# Designing a minibinder against a nucleotidyl transferase domain

The target is a polymerase nucleotidyl transferase domain-containing protein from Pseudomonadota. The binder is an 87-residue helical minibinder. Every structure and outcome here is computed, not measured, so whether any design really binds is unknown.

Target sequence: MTAGEIATYLLGSCRSLEQFEAYMFGSALRGIGEDVDILVVGPGGEALLQLKRELRAAGEFLPLHVLYMLPSEERRTDFVARQKCVPLRRLMAAVES

Starting design: QKKKKFSKKFFKRMFKKFAKLHDGDFDKLDKLGVSEEDAAEKIIKAAIKKVEKAKEDPDESDVFRVFLRALLAILDAAEAAEKKKKQ

The predicted pose of the binder on its target:
Amino acid sequence: MTAGEIATYLLGSCRSLEQFEAYMFGSALRGIGEDVDILVVGPGGEALLQLKRELRAAGEFLPLHVLYMLPSEERRTDFVARQKCVPLRRLMAAVES
Amino acid sequence: QKKKKFSKKFFKRMFKKFAKLHDGDFDKLDKLGVSEEDAAEKIIKAAIKKVEKAKEDPDESDVFRVFLRALLAILDAAEAAEKKKKQ
Repeated sequence: MTAGEIATYLLGSCRSLEQFEAYMFGSALRGIGEDVDILVVGPGGEALLQLKRELRAAGEFLPLHVLYMLPSEERRTDFVARQKCVPLRRLMAAVES
Repeated sequence: QKKKKFSKKFFKRMFKKFAKLHDGDFDKLDKLGVSEEDAAEKIIKAAIKKVEKAKEDPDESDVFRVFLRALLAILDAAEAAEKKKKQ
């Protein structure tokens, strides 16, 4: 699966992603390697627990490597910029065009 | 299941991955005069302690989250100490 196909699948199968900013990073963006690196930024608590259940189910068919951060933690580390993360919605939109 | 699945060696391997992803933050620690080796030891210890107290086996995101919280706490303390020195 391409990066765009993976993004489309995750956004369609994991409804809880609506509450989070989700990104792909790492070698999967270049179509290299086996792991799919996903960053999720958003609220903790019950929303995160539900998202983790959904991602676990999706991970039965994809080699997902999921990292989670609060928005304040992402700002503190500048992770999105430093790791050149690409929003899943952007990857999905590129496929549709 | 409450089996102890994680060795100290496992945490060191996970930390190596984590540190590579957060090398910029470790560079900040170095510039603030904090030994990266001392910080790594504290971060790994915090993760081992947290996992030993957990009811369920953590996944990789849980371990990375403990590492991140510990790293940011160390950074906050170092920045606070540096600010006092400039007074």

The starting design is modelled with its helices 1 and 3 against the target. Helix 1 places Leu21 and His22 on the target's Phe79, and His22 also meets Thr77. On helix 3, Phe64 rests on the target's Leu67, Arg65 on Tyr68, and Leu68 on Met69. Charge surrounds this greasy strip: the binder's Asp62 pairs with the target's Lys52, Arg65 with Glu73, and both Asp76 and Glu79 with Arg76. One awkward spot is the binder's Lys28, which sits near the target's Arg76 and Arg82, all positively charged.

Each design below is compared with the parent, the best design so far. Its mutations carry forward only if it scores above the parent.

## 1. Positions 17, 60, 62 and 72

This design has leucine in place of Lys17, asparagine in place of Glu60, tyrosine in place of Asp62 and proline in place of Leu72. Lys17 and Glu60 each hydrogen-bond to the target's His65, Asp62 pairs with Lys52, and Leu72 lies on Glu73 and Arg76.

It scores far below the parent, and the model finds no reliable placement. Proline disrupts helical hydrogen bonding, so Pro72 may disturb helix 3, though the four mutations cannot be separated.

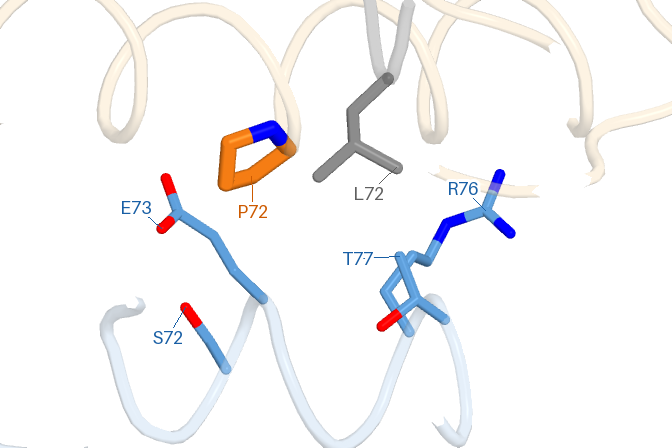
Proline in place of Leu72, laid onto the earlier design's pose, with the old side chain gray, the new one orange and the target's Glu73 and Arg76 among the residues in blue. Only one of the repeated predictions is pictured each time, with dashes for its possible hydrogen bonds; a bond that most other predictions lack is treated as absent in the text.

## 2. Positions 8, 24, 65 and 76

Here leucine replaces Lys8, serine Gly24, methionine Arg65 and asparagine Asp76. Lys8 has no steady contact and Gly24 only brushes the target's Arg82. Arg65 covers Tyr68 and pairs with Glu73, while Asp76 pairs with Arg76.

The design scores far below the parent, again without a trustworthy pose. Two of the new side chains are uncharged where the old ones formed salt bridges, a plausible cost.

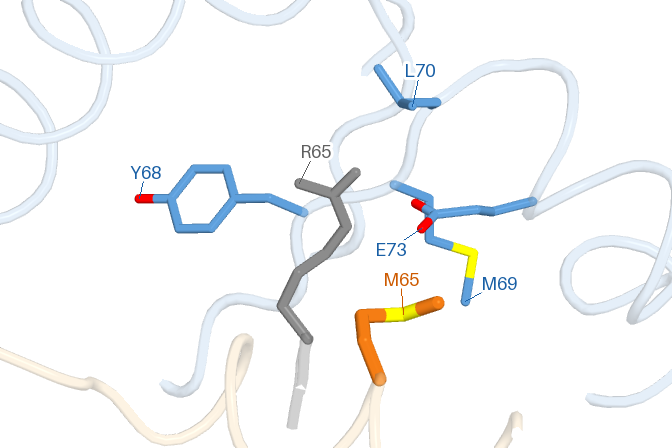
Methionine in place of Arg65, near the target's Tyr68 and Glu73.

## 3. Positions 17, 65, 68 and 84

The mutations are arginine in place of Lys17, threonine in place of Arg65, phenylalanine in place of Leu68 and alanine in place of Lys84. Lys17 bonds to the target's His65, Arg65 engages Tyr68 and Glu73, Leu68 covers Met69 and Glu73, and Lys84 is free of the target.

This one scores below the parent, by a plain rather than a large margin. Arg17 now pairs with the target's Asp35, and Phe68 keeps Leu68's contacts and adds Thr77. Thr65, however, merely grazes Tyr68, and Leu21 loses Phe79. The lost Glu73 salt bridge may outweigh the gains.

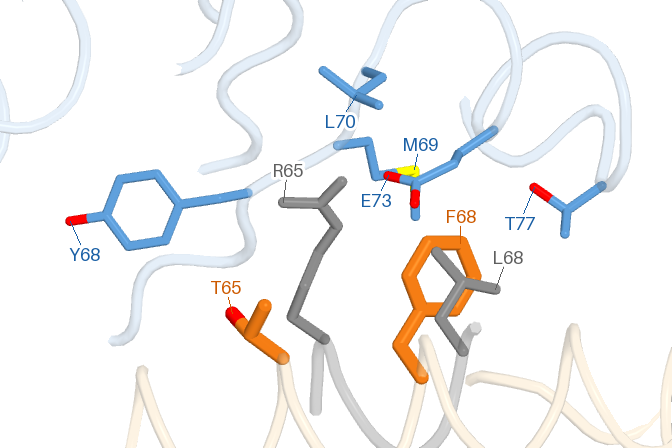
Phenylalanine in place of Leu68 and threonine in place of Arg65, near the target's Tyr68, Met69, Glu73 and Thr77.

## 4. Positions 25, 60, 62 and 65

Glutamate comes in place of Asp25, isoleucine in place of Glu60, phenylalanine in place of Asp62 and tyrosine in place of Arg65. Asp25 touches the target's Thr77, Glu60 bonds to His65, Asp62 pairs with Lys52, and Arg65 spans Tyr68 and Glu73.

The score is far below the parent's, with no dependable pose. Phe62 and Tyr65 cannot supply the charges that met Lys52 and Glu73, which may contribute.

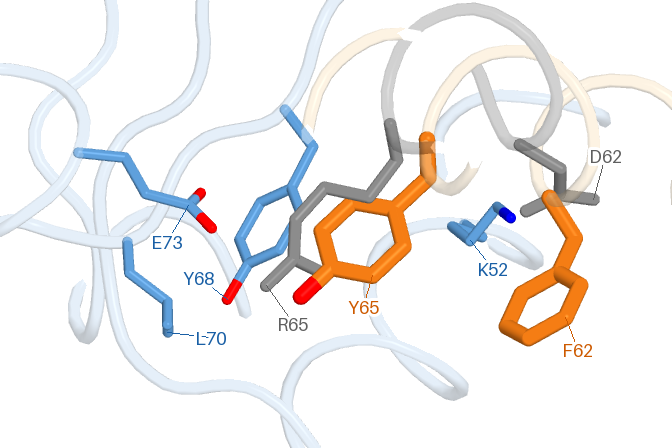
Tyrosine in place of Arg65 and phenylalanine in place of Asp62, laid onto the earlier design's pose, near the target's Lys52, Tyr68 and Glu73.

## 5. Positions 60, 61, 65 and 69

This design carries arginine in place of Glu60, asparagine in place of Ser61, isoleucine in place of Arg65 and proline in place of Arg69. Glu60 bonds to the target's His65, Ser61 skims Lys52 and Val66, Arg65 engages Tyr68 and Glu73, and Arg69 lightly meets Glu73.

It scores far below the parent. Arg60 still lies on His65, Asn61 gains a side-chain hydrogen bond to the backbone of Val66, and Ile65 keeps Tyr68 but not the Glu73 salt bridge. Pro69 may also unsettle helix 3; the contacts alone cannot say.

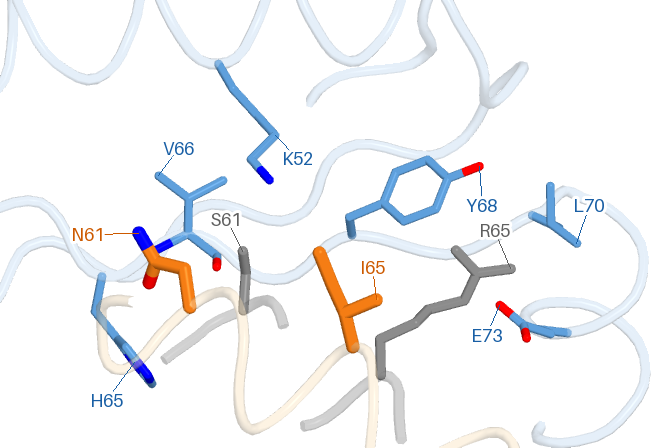
Asparagine in place of Ser61 and isoleucine in place of Arg65, near the target's Val66, Tyr68 and Glu73.

## 6. Positions 17, 22, 59 and 68

Isoleucine stands in place of both Lys17 and His22, glycine in place of Asp59 and lysine in place of Leu68. Lys17 bonds to the target's His65, His22 covers Thr77 and Phe79, Asp59 just reaches Lys52, and Leu68 lies on Met69 and Glu73.

The design scores far below the parent and has no settled pose. Lys68 puts a charge where leucine met the nonpolar Met69, a likely mismatch even with Glu73 nearby.

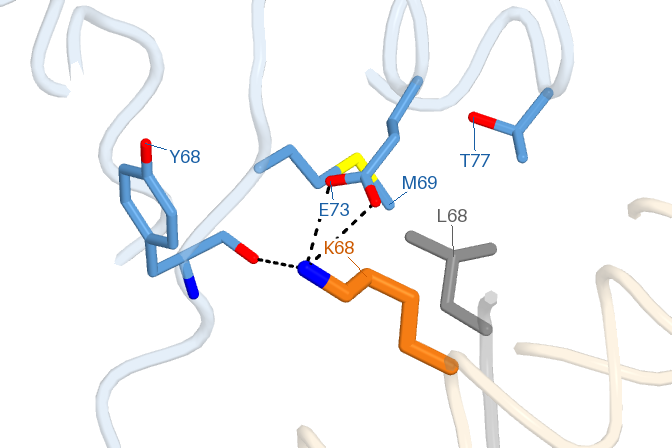
Lysine in place of Leu68, near the target's Met69 and Glu73.

## 7. Positions 25, 28, 60 and 79

The mutations are asparagine in place of Asp25, leucine in place of Lys28, alanine in place of Glu60 and glutamine in place of Glu79. Asp25 touches the target's Thr77, Lys28 crowds Arg76 and Arg82, Glu60 bonds to His65, and Glu79 pairs with Arg76.

Removing the like charge at position 28 does not rescue this combination: it scores far below the parent, with its pose unresolved. Three acidic side chains vanish beside a target surface rich in arginine, which may matter more.

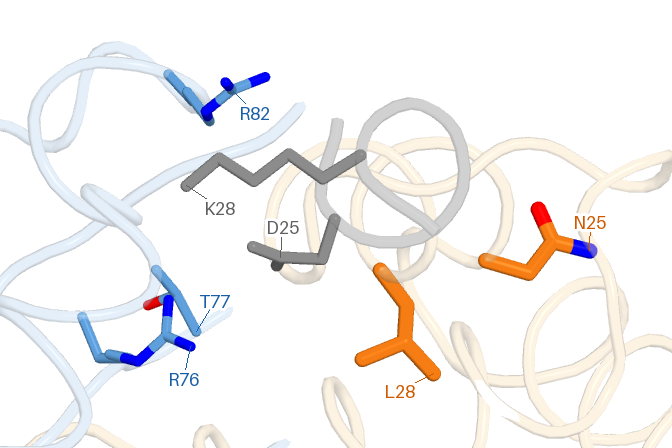
Asparagine in place of Asp25 and leucine in place of Lys28, laid onto the earlier design's pose, near the target's Arg76, Thr77 and Arg82.

## 8. Positions 24, 65, 68 and 72

Phenylalanine takes the place of Gly24, methionine of Arg65, tryptophan of Leu68 and arginine of Leu72. Gly24 brushes the target's Arg82, Arg65 engages Tyr68 and Glu73, Leu68 covers Met69 and Glu73, and Leu72 covers Glu73 and Arg76.

The result is far below the parent, without a credible placement. Arg72 would bring positive charge towards the target's Arg76, one possible source of trouble.

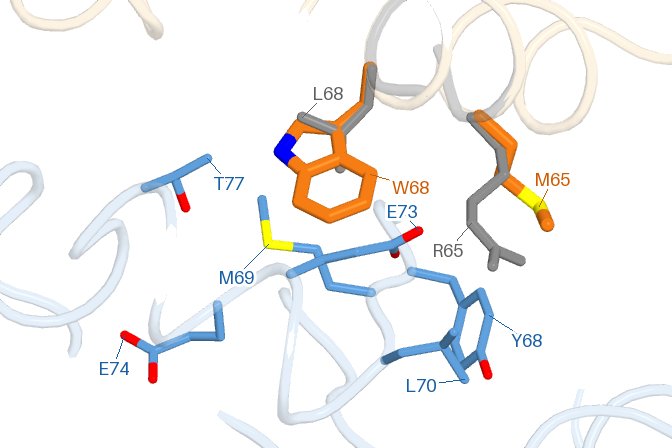
Tryptophan in place of Leu68 and methionine in place of Arg65, laid onto the earlier design's pose, near the target's Tyr68, Met69 and Glu73.

## 9. Positions 28, 60, 61 and 65

This design has glutamate in place of Lys28, tyrosine in place of Glu60 and of Ser61, and histidine in place of Arg65. Lys28 sits near the target's Arg76 and Arg82, Glu60 bonds to His65, Ser61 skims Lys52 and Val66, and Arg65 holds Tyr68 and Glu73.

It scores far below the parent. Glu28 finds no steady partner and Tyr60 has only slight contact, yet Tyr61 covers Lys52, Leu55 and Val66, and His65 keeps Tyr68 and bonds to Glu73. These contacts do not explain so large a drop.

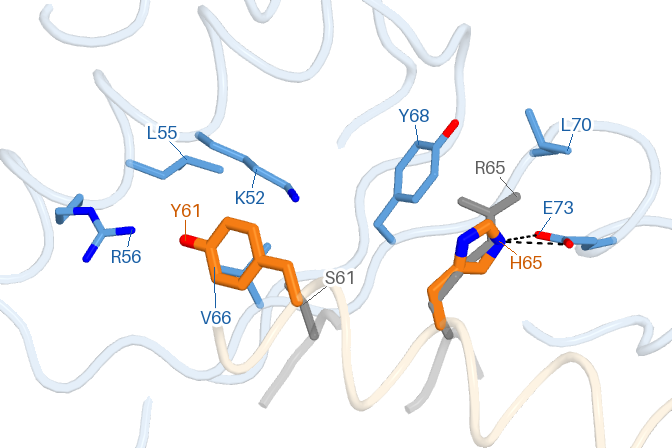
Tyrosine in place of Ser61 and histidine in place of Arg65, near the target's Lys52, Leu55, Val66, Tyr68 and Glu73.

## 10. Positions 22, 64, 65 and 68

Phenylalanine comes in place of His22, methionine in place of Phe64, leucine in place of Arg65 and glycine in place of Leu68. His22 covers the target's Thr77 and Phe79, Phe64 rests on Leu67, Arg65 engages Tyr68 and Glu73, and Leu68 lies on Met69 and Glu73.

The design scores above the parent, and all four mutations carry forward. Phe22 now reaches Leu67 and Met69 as well as Thr77 and Phe79, a good match of nonpolar surfaces that may offset the weaker contacts at 64, 65 and 68. The binder's Asp59 and Asp62 also gain salt bridges to Arg56.

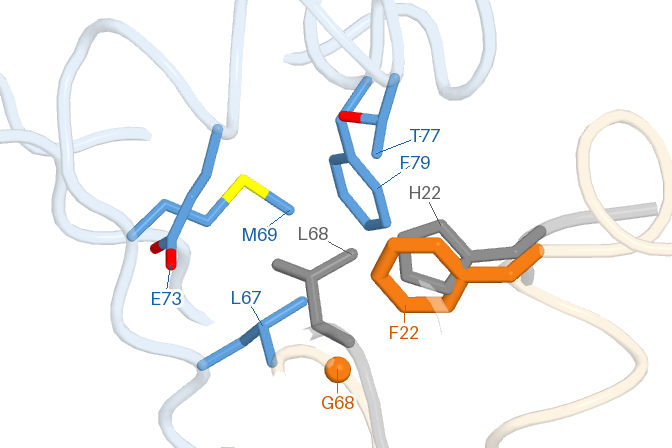
Phenylalanine in place of His22 and glycine in place of Leu68, near the target's Leu67, Met69, Thr77 and Phe79.

## 11. Positions 1, 24, 68 and 77

The new parent receives asparagine in place of Gln1, proline in place of Gly24, phenylalanine in place of Gly68 and lysine in place of Ala77. Only Gly24 touches the target, lightly, at Arg82.

This combination scores above the parent, and its four mutations are kept. Phe68 fills an empty spot against Met69, Glu73 and Thr77, while Pro24 lies on Arg82. Glu60 loses its bond to His65. Added nonpolar contact from Phe68 is the likeliest help, though it is not isolated.

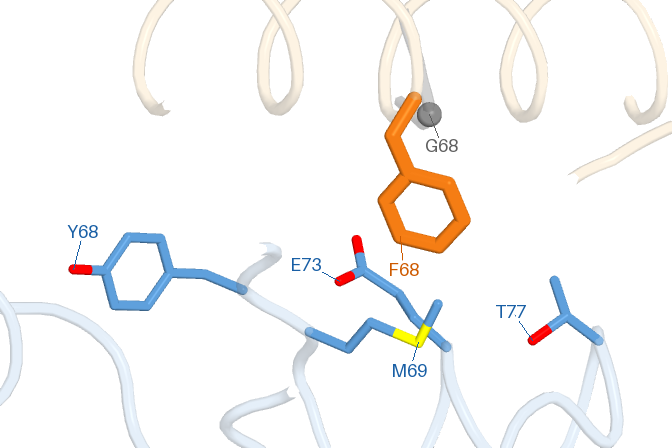
Phenylalanine in place of Gly68, near the target's Met69, Glu73 and Thr77.

## 12. Positions 21, 59, 72 and 76

Isoleucine replaces Leu21, lysine Asp59, valine Leu72 and tyrosine Asp76. Leu21 lies on the target's Phe25 and Phe79, Asp59 pairs with Arg56, Leu72 covers Glu73 and Arg76, and Asp76 pairs with Arg76.

The score falls far below the parent's, and the pose is lost. Lys59 would set positive charge against Arg56, a reasonable suspect among the four.

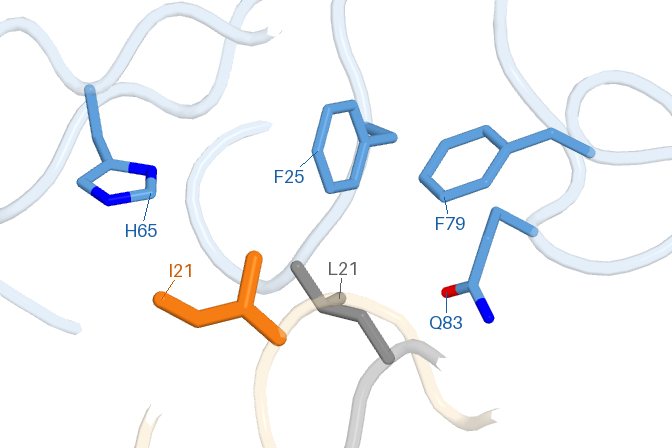
Isoleucine in place of Leu21, near the target's Phe25 and Phe79.

## 13. Positions 22, 61, 65 and 76

Histidine returns in place of Phe22, with alanine in place of Ser61 and of Leu65, and serine in place of Asp76. Phe22 covers the target's Leu67, Met69 and Phe79, Ser61 touches Val66 and Tyr68, Leu65 rests on Tyr68, and Asp76 pairs with Arg76.

The design scores below the parent, though not drastically. His22 retains only Phe79, Ala61 only Tyr68, and Ala65 nothing steady; Ser76 swaps the salt bridge for a hydrogen bond. Reduced nonpolar contact probably contributes.

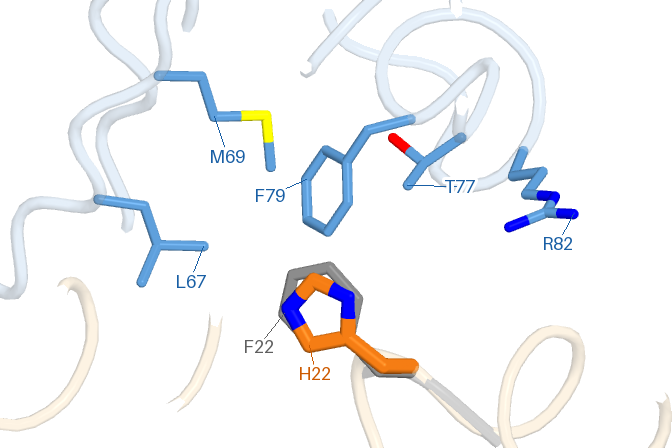
Histidine in place of Phe22, near the target's Leu67, Met69 and Phe79.

## 14. Positions 14, 21, 22 and 24

Phenylalanine stands in place of Met14, and tyrosine in place of Leu21, Phe22 and Pro24. Met14 is clear of the target, Leu21 meets Phe25 and Phe79, Phe22 covers Leu67, Met69 and Phe79, and Pro24 lies on Arg82.

It scores far below the parent. Tyr21 keeps both aromatic contacts and bonds to the target's Asp37, and Tyr24 stays on Arg82, but Tyr22 holds only Phe79. Its polar hydroxyl may suit the Leu67 and Met69 surface poorly.

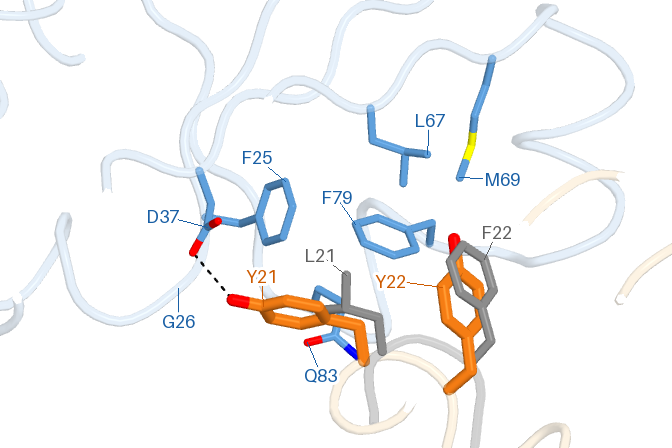
Tyrosine in place of Leu21 and Phe22, near the target's Phe25, Asp37, Leu67, Met69 and Phe79.

## 15. Positions 19, 22, 25 and 61

The mutations are leucine in place of Ala19, asparagine in place of Phe22, glutamine in place of Asp25 and alanine in place of Ser61. Ala19 has no steady contact, Phe22 covers the target's Leu67, Met69 and Phe79, Asp25 now pairs with Arg82, and Ser61 touches Val66 and Tyr68.

The design scores far below the parent, with no convincing pose. Polar Asn22 is a poor match for that greasy patch, and is one likely contributor.

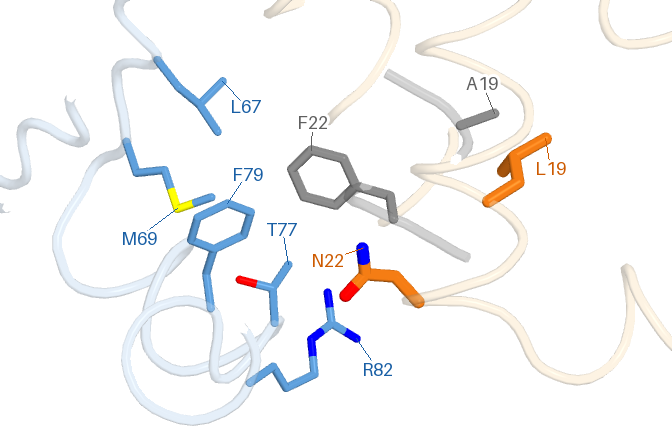
Asparagine in place of Phe22 and leucine in place of Ala19, laid onto the earlier design's pose, near the target's Leu67, Met69 and Phe79.

## 16. Positions 14, 25, 68 and 76

Valine comes in place of Met14, threonine in place of Asp25, leucine in place of Phe68 and alanine in place of Asp76. Met14 touches nothing steadily, Asp25 pairs with the target's Arg82, Phe68 covers Met69, Glu73 and Thr77, and Asp76 pairs with Arg76.

The outcome is far below the parent, and the placement is unreliable. Two acids that face arginines are gone, which may weaken the predicted interface.

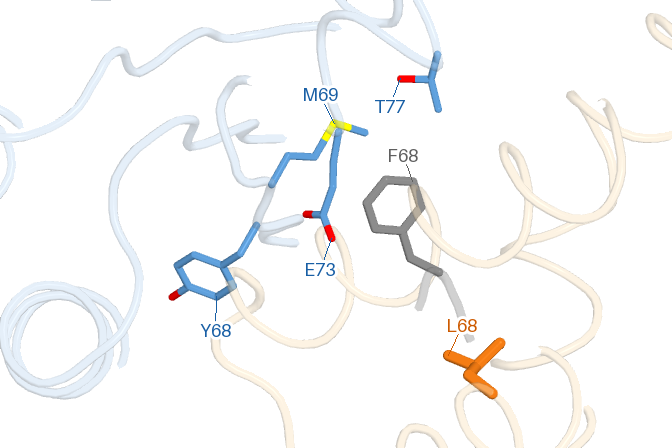
Leucine in place of Phe68, laid onto the earlier design's pose, near the target's Met69, Glu73 and Thr77.

## 17. Positions 17, 22, 62 and 68

This design has histidine in place of Lys17, leucine in place of Phe22, glutamine in place of Asp62 and tyrosine in place of Phe68. Lys17 comes only loosely near the target's Asp35, Phe22 covers Leu67, Met69 and Phe79, Asp62 pairs with Lys52 and Arg56, and Phe68 meets Met69, Glu73 and Thr77.

It scores far below the parent and yields no firm pose. Neutral Gln62 cannot form the two salt bridges, a probable part of the loss.

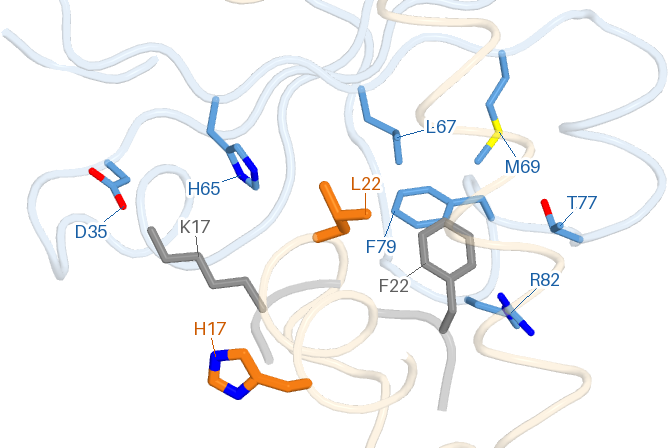
Histidine in place of Lys17 and leucine in place of Phe22, laid onto the earlier design's pose, near the target's Asp35, Leu67, Met69 and Phe79.

## 18. Positions 14, 58, 76 and 79

Aspartate replaces Met14, glutamine Pro58, leucine Asp76 and alanine Glu79. Met14 is clear of the target, Pro58 skims Arg56, and Asp76 and Glu79 both pair with the target's Arg76.

The score is far below the parent's, with no stable answer for the pose. Both acidic partners of Arg76 disappear together, the most likely reason.

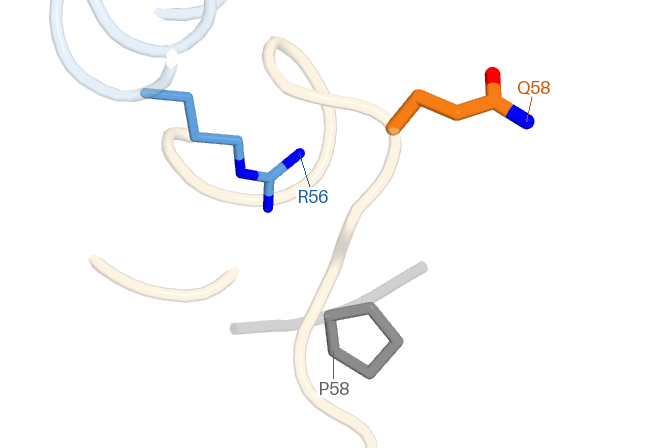
Glutamine in place of Pro58, laid onto the earlier design's pose, near the target's Arg56.

## The best design

Design 11 is the best overall. It scores far above the starting design, and its predicted interface is confident.

Final sequence: NKKKKFSKKFFKRMFKKFAKLFDPDFDKLDKLGVSEEDAAEKIIKAAIKKVEKAKEDPDESDVMLVFFRALLAILDKAEAAEKKKKQ

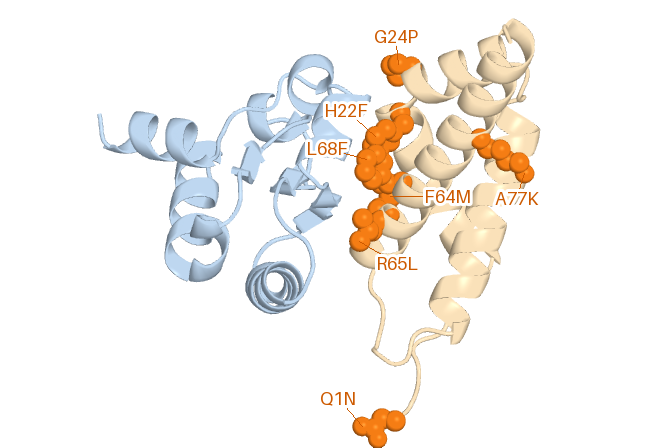
The whole final complex, with the target pale blue, the binder pale orange and the side chains that differ from the start shown as orange spheres.

## What this target wants from a binder

The predictions favor a nonpolar core edged with acids. Because mutations always came in fours, each lesson below is a tendency, not proof about a single residue.

Position 22 favors phenylalanine, which covers the target's Leu67, Met69 and Phe79; designs with histidine, tyrosine, asparagine or leucine in its place all score lower. Position 68 also favors phenylalanine in the final setting, against Met69, Glu73 and Thr77, although the same residue appears in a lower-scoring design built on the start. Leucine is the best-supported choice at 21, 65 and 72, and proline at 24, where it lies on Arg82.

Around this core, acids suit the target's basic residues: Asp25 for Arg82, Asp59 for Arg56, Asp62 for Lys52 and Arg56, and Asp76 and Glu79 for Arg76. Every design that replaces one of them scores lower, mostly by a wide margin. Glu60 is less clear: replacing it always accompanies a large drop, yet the best design lacks its bond to His65.

The predictions advise against neutralizing those acids, placing polar or charged groups on the Met69 patch, and putting proline within helix 3. Extra contacts alone are no guarantee, since some designs gain them and still score far lower.